Student: This target, the molybdopterin synthase sulfur carrier subunit from Halioglobus japonicus, ends in a distinctive glycine. Its sequence is: MIKVLFFGRVRESLDCAEQAVPFTSGLDLDALQQALIEEGGPSWGDVLTEENMIRAINHEVVDGNPELAEGDEVAFFPPVTGG

Our starting antibody Fv is: VH: EVQLVESGGGLIQPGGSLRLSCVVSGFTIDGEVLSWIRQAPGKGLEWVSVILTERLTFYADSVKGRFTISRDSSQNTLYLQMNSLRAEDTAVYYCARDGPDGMAWGQGTLVTVSS VL: DIQMTQSPSPLSASVGDRVTITCQASQDISNFLNWYQQKPGKAPKLLIHDASKLQAGVPSRFSGSGSGTDFTFTISSLQPEDIATYYCQQYYELDLTFGGGTKVEIK

Predicted structure:
Amino acid sequence: MIKVLFFGRVRESLDCAEQAVPFTSGLDLDALQQALIEEGGPSWGDVLTEENMIRAINHEVVDGNPELAEGDEVAFFPPVTGG
Amino acid sequence: EVQLVESGGGLIQPGGSLRLSCVVSGFTIDGEVLSWIRQAPGKGLEWVSVILTERLTFYADSVKGRFTISRDSSQNTLYLQMNSLRAEDTAVYYCARDGPDGMAWGQGTLVTVSS
Amino acid sequence: DIQMTQSPSPLSASVGDRVTITCQASQDISNFLNWYQQKPGKAPKLLIHDASKLQAGVPSRFSGSGSGTDFTFTISSLQPEDIATYYCQQYYELDLTFGGGTKVEIK
Repeated sequence: MIKVLFFGRVRESLDCAEQAVPFTSGLDLDALQQALIEEGGPSWGDVLTEENMIRAINHEVVDGNPELAEGDEVAFFPPVTGG
Repeated sequence: EVQLVESGGGLIQPGGSLRLSCVVSGFTIDGEVLSWIRQAPGKGLEWVSVILTERLTFYADSVKGRFTISRDSSQNTLYLQMNSLRAEDTAVYYCARDGPDGMAWGQGTLVTVSS
Repeated sequence: DIQMTQSPSPLSASVGDRVTITCQASQDISNFLNWYQQKPGKAPKLLIHDASKLQAGVPSRFSGSGSGTDFTFTISSLQPEDIATYYCQQYYELDLTFGGGTKVEIK
């Protein structure tokens, strides 16, 4: 299982602080994100496809699309943009 | 019950340094979004800093390069290292947690920067 | 950063009056706005989140409305214990910003 956490306005928009996603071999971060959107529907798609969404794995911010491991924790934070 | 307790405030001269602590209970500090917010005497609330991960921190322009936010998971404690203090840094400093029940605040600790 | 403009400041009213405080954001922040009450010597207390949702235990005389850039906080019938300073705060961005505050006093 992958533990997924949502913070700030991501949490508020989704009305969800935490969700579990089954782990499968070869699962990567983009596929996890797509699985969340498929489960949650269009409103989750609007929130989670926002440009510059901050993504973290096991308390470290990631760039790109790494593969996940069983028991990983994934977090989504609102983007940070200049004004 | 979620609680945040600030400490480490006091009187310091301009140019000095202080480290504020915020001990938390009722939740584990790891993976939390935690902030420092300050209030100058008789003035409004001003955001100072936020920590998302150990490596992802943000600061108000007024404190960038002088203040450092950090945390120690083993002690369940949030820190604010304040260097090169100025008179305009005089304020009550609050720590706050963005959680599922909304923002929770500590009681604050007073920092006075004066000659 | 997002500027929050709050008015009036200060505000004087009588017990039983309807009190209205407004907050304007410098950009669209959807409904990501909080309202706080702060009494002297105390930490701010969250009253309303998501522009209009009351926190548990908050009296129903408090309400909030608005979306986008214009937000309103209302006390339907001012009580003596409502004397405080009220702040709006956006959380659309991680660098939170607050309105300047509205000190509510009894006439």

Tutor: That glycine is where this protein family carries its sulfur. All structures and binding outcomes we discuss are computed, not measured. Antibody residues are marked VH or VL and numbered sequentially along each chain; unmarked residues are the target's.

Student: The first candidate is VL Phe32Leu, in CDR-L1, where the ring rests against Arg9. Does the binder hold on more or less avidly?

Tutor: Apparently neither; predicted binding is unchanged. Leucine still meets Arg9, though VL Tyr91 no longer does. An aromatic ring seems optional here.

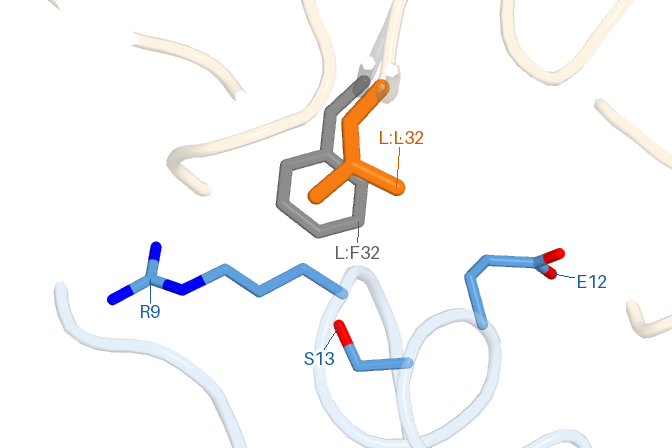
VL Phe32Leu near Arg9, Glu12 and Ser13, with the old side chain gray, the new one orange and target residues blue. Only one of the repeated predictions is pictured each time, with dashes for its possible hydrogen bonds; the discussion ignores those that don't recur across predictions.

Student: Does VL Phe32Tyr, replacing the same ring on Arg9, outperform the incumbent?

Tutor: No, the predictions put them on par. Tyrosine keeps Arg9 and hydrogen-bonds to Ser13, while VL Leu94 gains a backbone bond with Pro79. An exposed hydrogen bond may merely replace one to water.

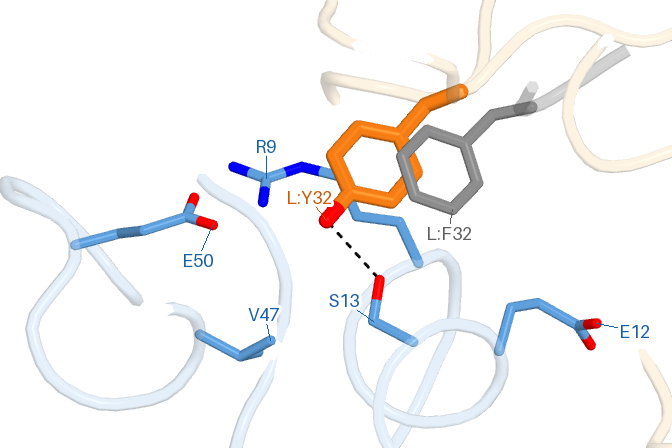
VL Phe32Tyr with Arg9, Glu12 and Ser13.

Student: VH Val33, in CDR-H1, lies against Phe7 and Phe77. Is VH Val33Trp a good idea or a bad one?

Tutor: Neither, really; modelled binding holds steady. Tryptophan covers Phe7, Gly8 and the stretch from Phe77 to Val80, but the antibody docks differently, so this may just exchange one fit for another.

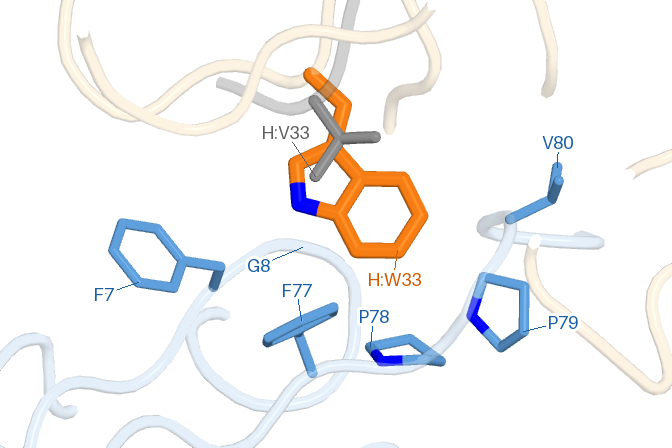
VH Val33Trp with Phe7, Gly8 and Phe77 through Val80, the old binder overlaid on the new pose.

Student: VH Leu52, in CDR-H2, contacts Phe77. Does VH Leu52Ile help or hurt?

Tutor: It is predicted to help, and becomes the incumbent. Isoleucine reaches both Phe7 and Phe77, so its branching may suit this aromatic patch. The pose also shifts: VH Thr53 hydrogen-bonds to His59, and VH Leu56 leaves Ile54 and Val61 to join VH Arg55 against His59. That rearrangement could contribute too.

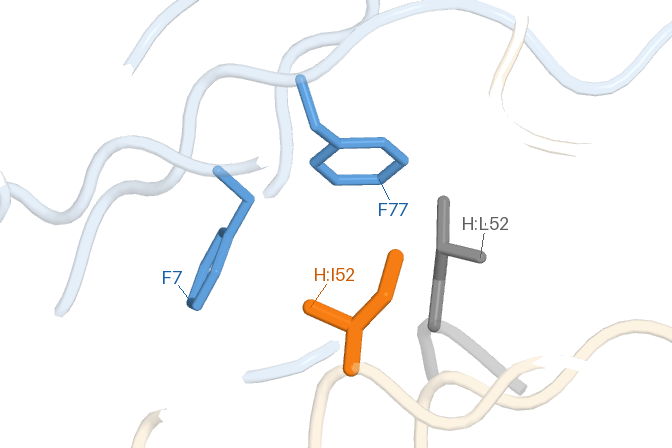
VH Leu52Ile beside Phe7 and Phe77.

Student: VH Gly31, in CDR-H1, only grazes Phe7. Would VH Gly31Ile make the binder better?

Tutor: Probably not; the prediction looks unchanged. The new residue's backbone bonds to Arg11, but the pose moves, and VH Thr53 gives up His59 while VH Arg55 bonds to it. Gains and losses seem to cancel.

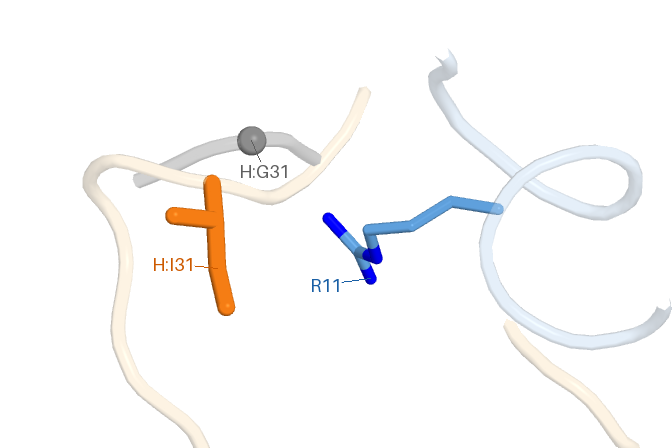
VH Gly31Ile near Arg11, the old binder overlaid on the new pose.

Student: VL Tyr91, in CDR-L3, leans on Arg9. What does VL Tyr91His do to binding strength?

Tutor: Predicted strength rises sharply, and this mutation is carried forward. Histidine only brushes Arg9 and Glu12, while VL Phe32 now rests on Glu12. Perhaps the smaller ring lets that helix settle closer, but the contacts hardly explain so large a gain.

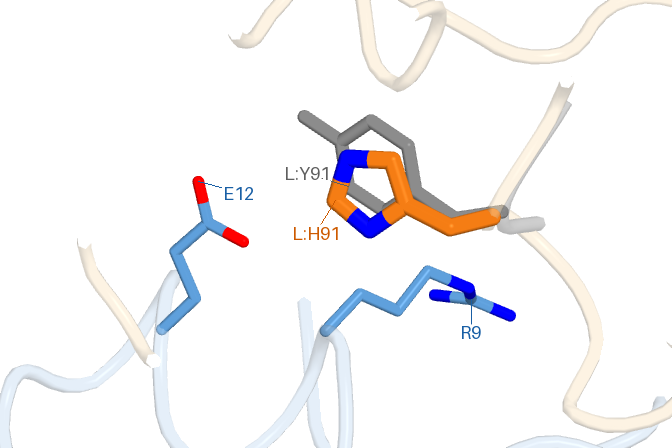
VL Tyr91His with Arg9 and Glu12.

Student: VH Pro100, in CDR-H3, makes glancing contact with Glu12. Is binding more or less avid after VH Pro100Ser?

Tutor: Neither, by prediction. Serine just skims Arg11 and Glu12, and so peripheral a position probably contributes little with either side chain.

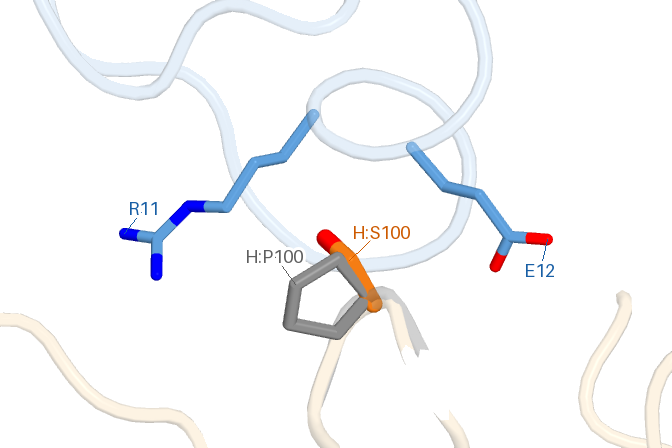
VH Pro100Ser near Arg11 and Glu12.

Student: VL Asn31, in CDR-L1, has no lasting contact with the target. Does VL Asn31Tyr beat the incumbent?

Tutor: No, computed performance is level. Tyrosine reaches the edge of Glu12 and Ser13, presumably burying too little surface to matter.

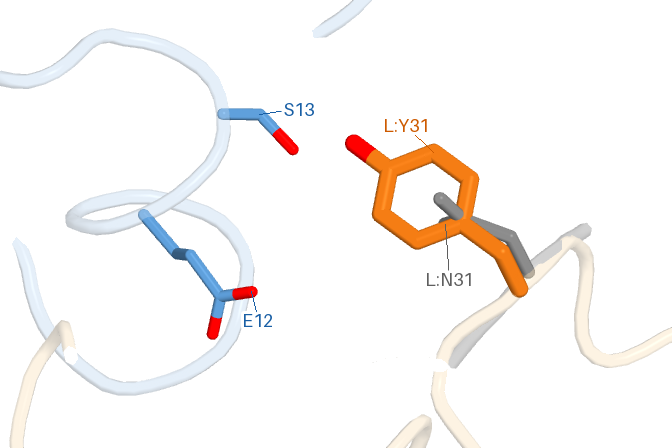
VL Asn31Tyr near Glu12 and Ser13.

Student: VH Arg55, in CDR-H2, sits against His59. Good idea or bad: VH Arg55Asn?

Tutor: Neither; expected binding stays put. Asparagine keeps His59, and VH Leu56 picks up Glu60. Arginine's length and charge appear dispensable.

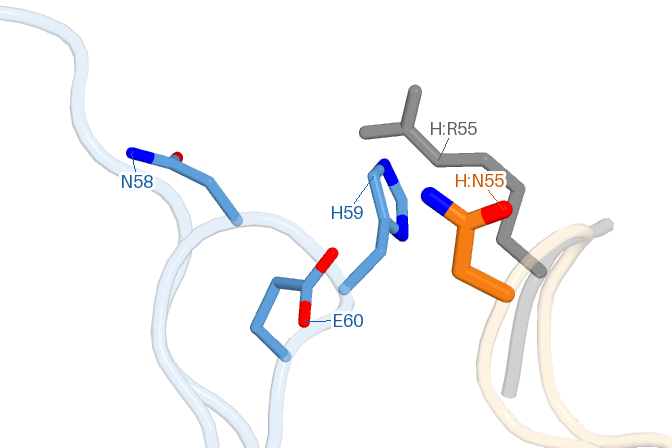
VH Arg55Asn with Asn58, His59 and Glu60.

Student: In the incumbent, VH Val33 touches Phe7. Does VH Val33Lys help or hurt?

Tutor: It hurts in the model. Lysine scarcely meets Phe7 and Gly8, and VH Arg97 ends up near the like-charged Arg11. Extra positive charge is probably unwelcome by a site bearing Arg9 and Arg11.

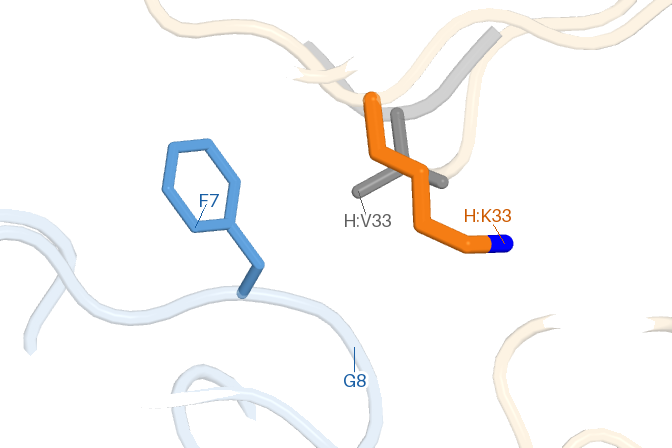
VH Val33Lys beside Phe7 and Gly8.

Student: VL Asp95, in CDR-L3, contacts Val80 and hydrogen-bonds to the backbone of Thr81 and Gly82. Would VL Asp95Gln be an improvement?

Tutor: Probably not; predicted binding is weaker. Glutamine keeps Val80 and Gly82 but loses the Thr81 bond, and VH Asp61 lets go of Gly83. A short carboxylate seems better placed to hold the flexible tail by its backbone.

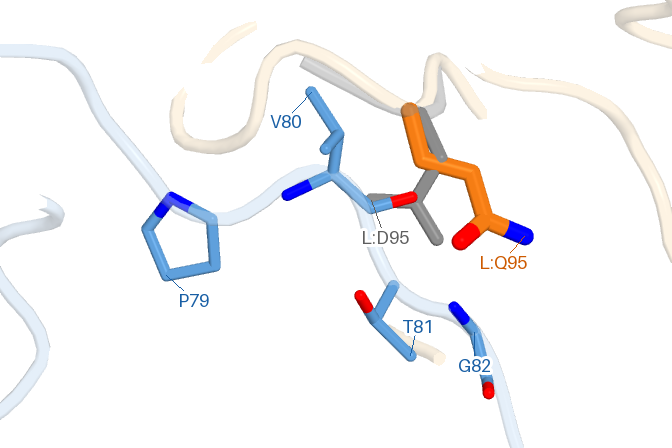
VL Asp95Gln along Pro79, Val80, Thr81 and Gly82.

Student: VL Asp50, in CDR-L2, lies close to the similarly negative Glu12. What is the impact of VL Asp50Glu?

Tutor: Computed binding strength decreases. The like charges remain close, and VL Phe32 loses Glu12, despite new contacts with Val80 and Glu60 elsewhere. The longer acid may push the helix away.

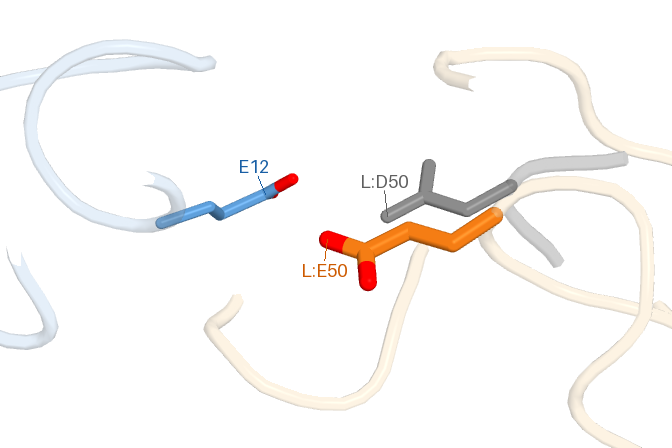
VL Asp50Glu beside Glu12.

Student: Back to VH Val33, resting on Phe7. After VH Val33Glu, is binding more or less avid?

Tutor: More avid, the model suggests, making this the incumbent. Glutamate hydrogen-bonds to the Gly8 backbone, and VH Thr53 shifts its packing from His59 to Phe7. Given the result with lysine, the site may be more comfortable with negative charge, though this doesn't separate charge, bond and repacking.

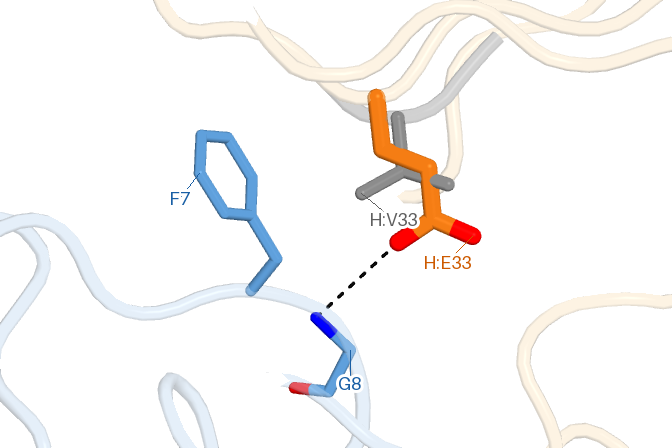
VH Val33Glu with Phe7 and Gly8.

Student: VL Leu94, in CDR-L3, nestles against Phe77, Pro78 and Val80, and its backbone bonds to that of Pro79. Does VL Leu94Pro outperform the incumbent?

Tutor: No, it is predicted to fall far behind. Proline keeps Pro78 and Val80 but loses Phe77 and the Pro79 bond. It has no backbone NH to donate and less reach, and both probably matter.

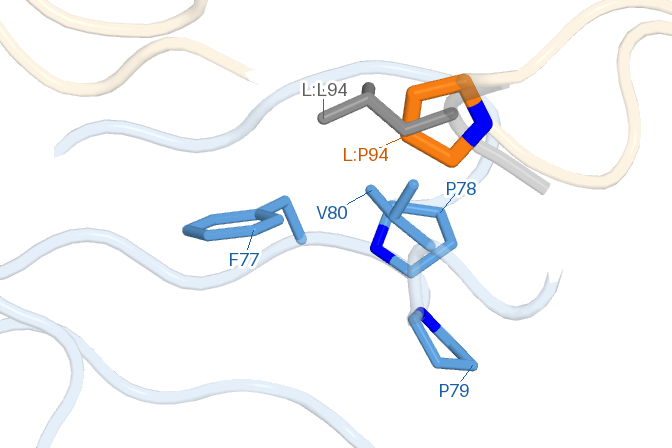
VL Leu94Pro with Phe77, Pro78, Pro79 and Val80.

Student: VH Phe58, in CDR-H2, covers Phe77 and Val80. Is VH Phe58Asp a good or bad idea?

Tutor: A bad one; modelled binding drops steeply. Aspartate retains only Val80, VH Thr53 leaves Phe7, and VH Arg97 approaches Arg11. Swapping a ring for a small charged group likely uncovers the hydrophobic patch and strips water from a carboxylate without compensation.

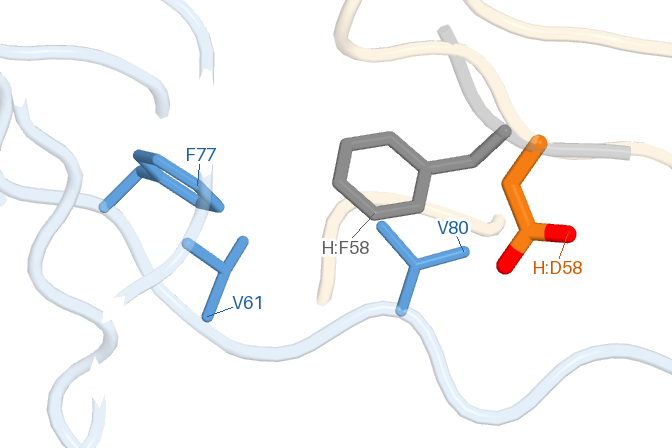
VH Phe58Asp with Val61, Phe77 and Val80.

Student: VL Phe32 now lies across Arg9 and Glu12. Does VL Phe32Glu help or hurt?

Tutor: The prediction says it hurts. Glutamate still touches Arg9, but forms no salt bridge and brings its charge near Glu12. Leucine and tyrosine were tolerated earlier, so repulsion is a likelier cause than losing the ring.

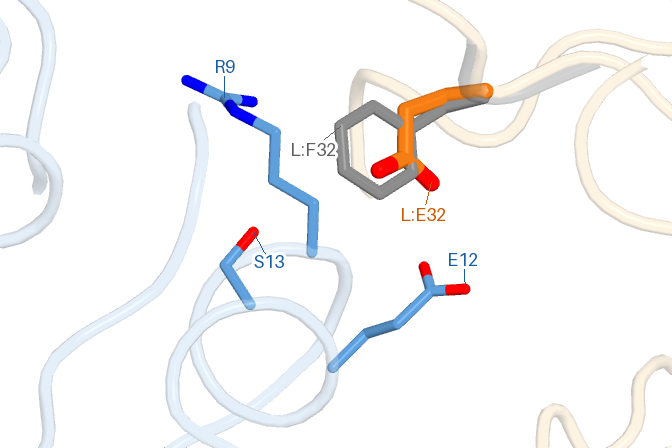
VL Phe32Glu with Arg9, Glu12 and Ser13.

Student: VH Ile52 spans Phe7 and Phe77. Would VH Ile52Val make the binder better?

Tutor: Probably not; computed binding looks the same. Valine keeps Phe7 and loses Phe77. Like isoleucine and unlike leucine, it branches next to the backbone and touches Phe7, which may count for more than length.

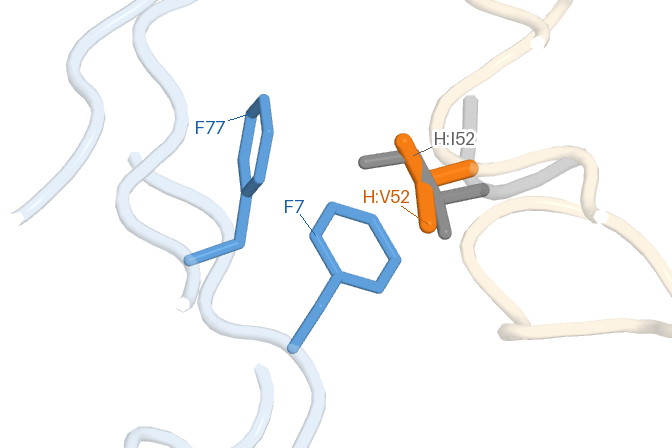
VH Ile52Val beside Phe7 and Phe77.

Student: VH Glu33 bonds to the Gly8 backbone. How does VH Glu33Ser affect binding strength?

Tutor: Predicted strength is unaffected, although serine makes no consistent target contact. So neither the Gly8 bond nor the negative charge looks essential. Replacing valine with a polar, non-basic residue may be what counts, but the contacts leave this unresolved.

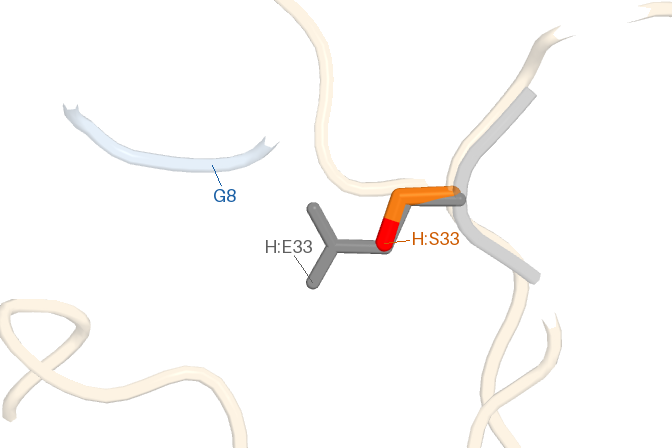
VH Glu33Ser near Gly8.

Student: Which design comes out best overall?

Tutor: The one carrying VH Val33Glu + VH Leu52Ile + VL Tyr91His. It is predicted to bind far better than the start, with a confidently modelled interface. Its sequence is: VH: EVQLVESGGGLIQPGGSLRLSCVVSGFTIDGEELSWIRQAPGKGLEWVSVIITERLTFYADSVKGRFTISRDSSQNTLYLQMNSLRAEDTAVYYCARDGPDGMAWGQGTLVTVSS VL: DIQMTQSPSPLSASVGDRVTITCQASQDISNFLNWYQQKPGKAPKLLIHDASKLQAGVPSRFSGSGSGTDFTFTISSLQPEDIATYYCQQHYELDLTFGGGTKVEIK

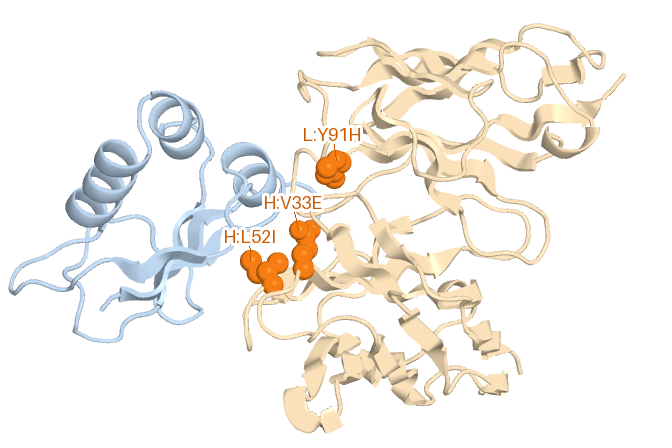
The final complex, with the target pale blue, the binder pale orange and side chains that differ from the start as orange spheres.

Student: So what does this target want from a binder?

Tutor: Above all, the predictions favor nonpolar cover for Phe7, Phe77, Pro78 and Val80. That means an aromatic ring at VH 58, isoleucine or valine at VH 52, and leucine at VL 94, with its backbone free to bond to Pro79. They also favor aspartate at VL 95, holding the tail's backbone at Thr81 and Gly82.

Against the helix bearing Arg9 and Glu12, they prefer histidine to tyrosine at VL 91, and an uncharged, fairly hydrophobic residue at VL 32. At VH 33, near Gly8, glutamate and serine serve about equally.

They argue against aspartate at VH 58, proline at VL 94, glutamine at VL 95, lysine at VH 33, and glutamate at VL 32 or VL 50, beside Glu12. Extra contacts alone, whether at the rim or from a bulky tryptophan, bring no predicted gain.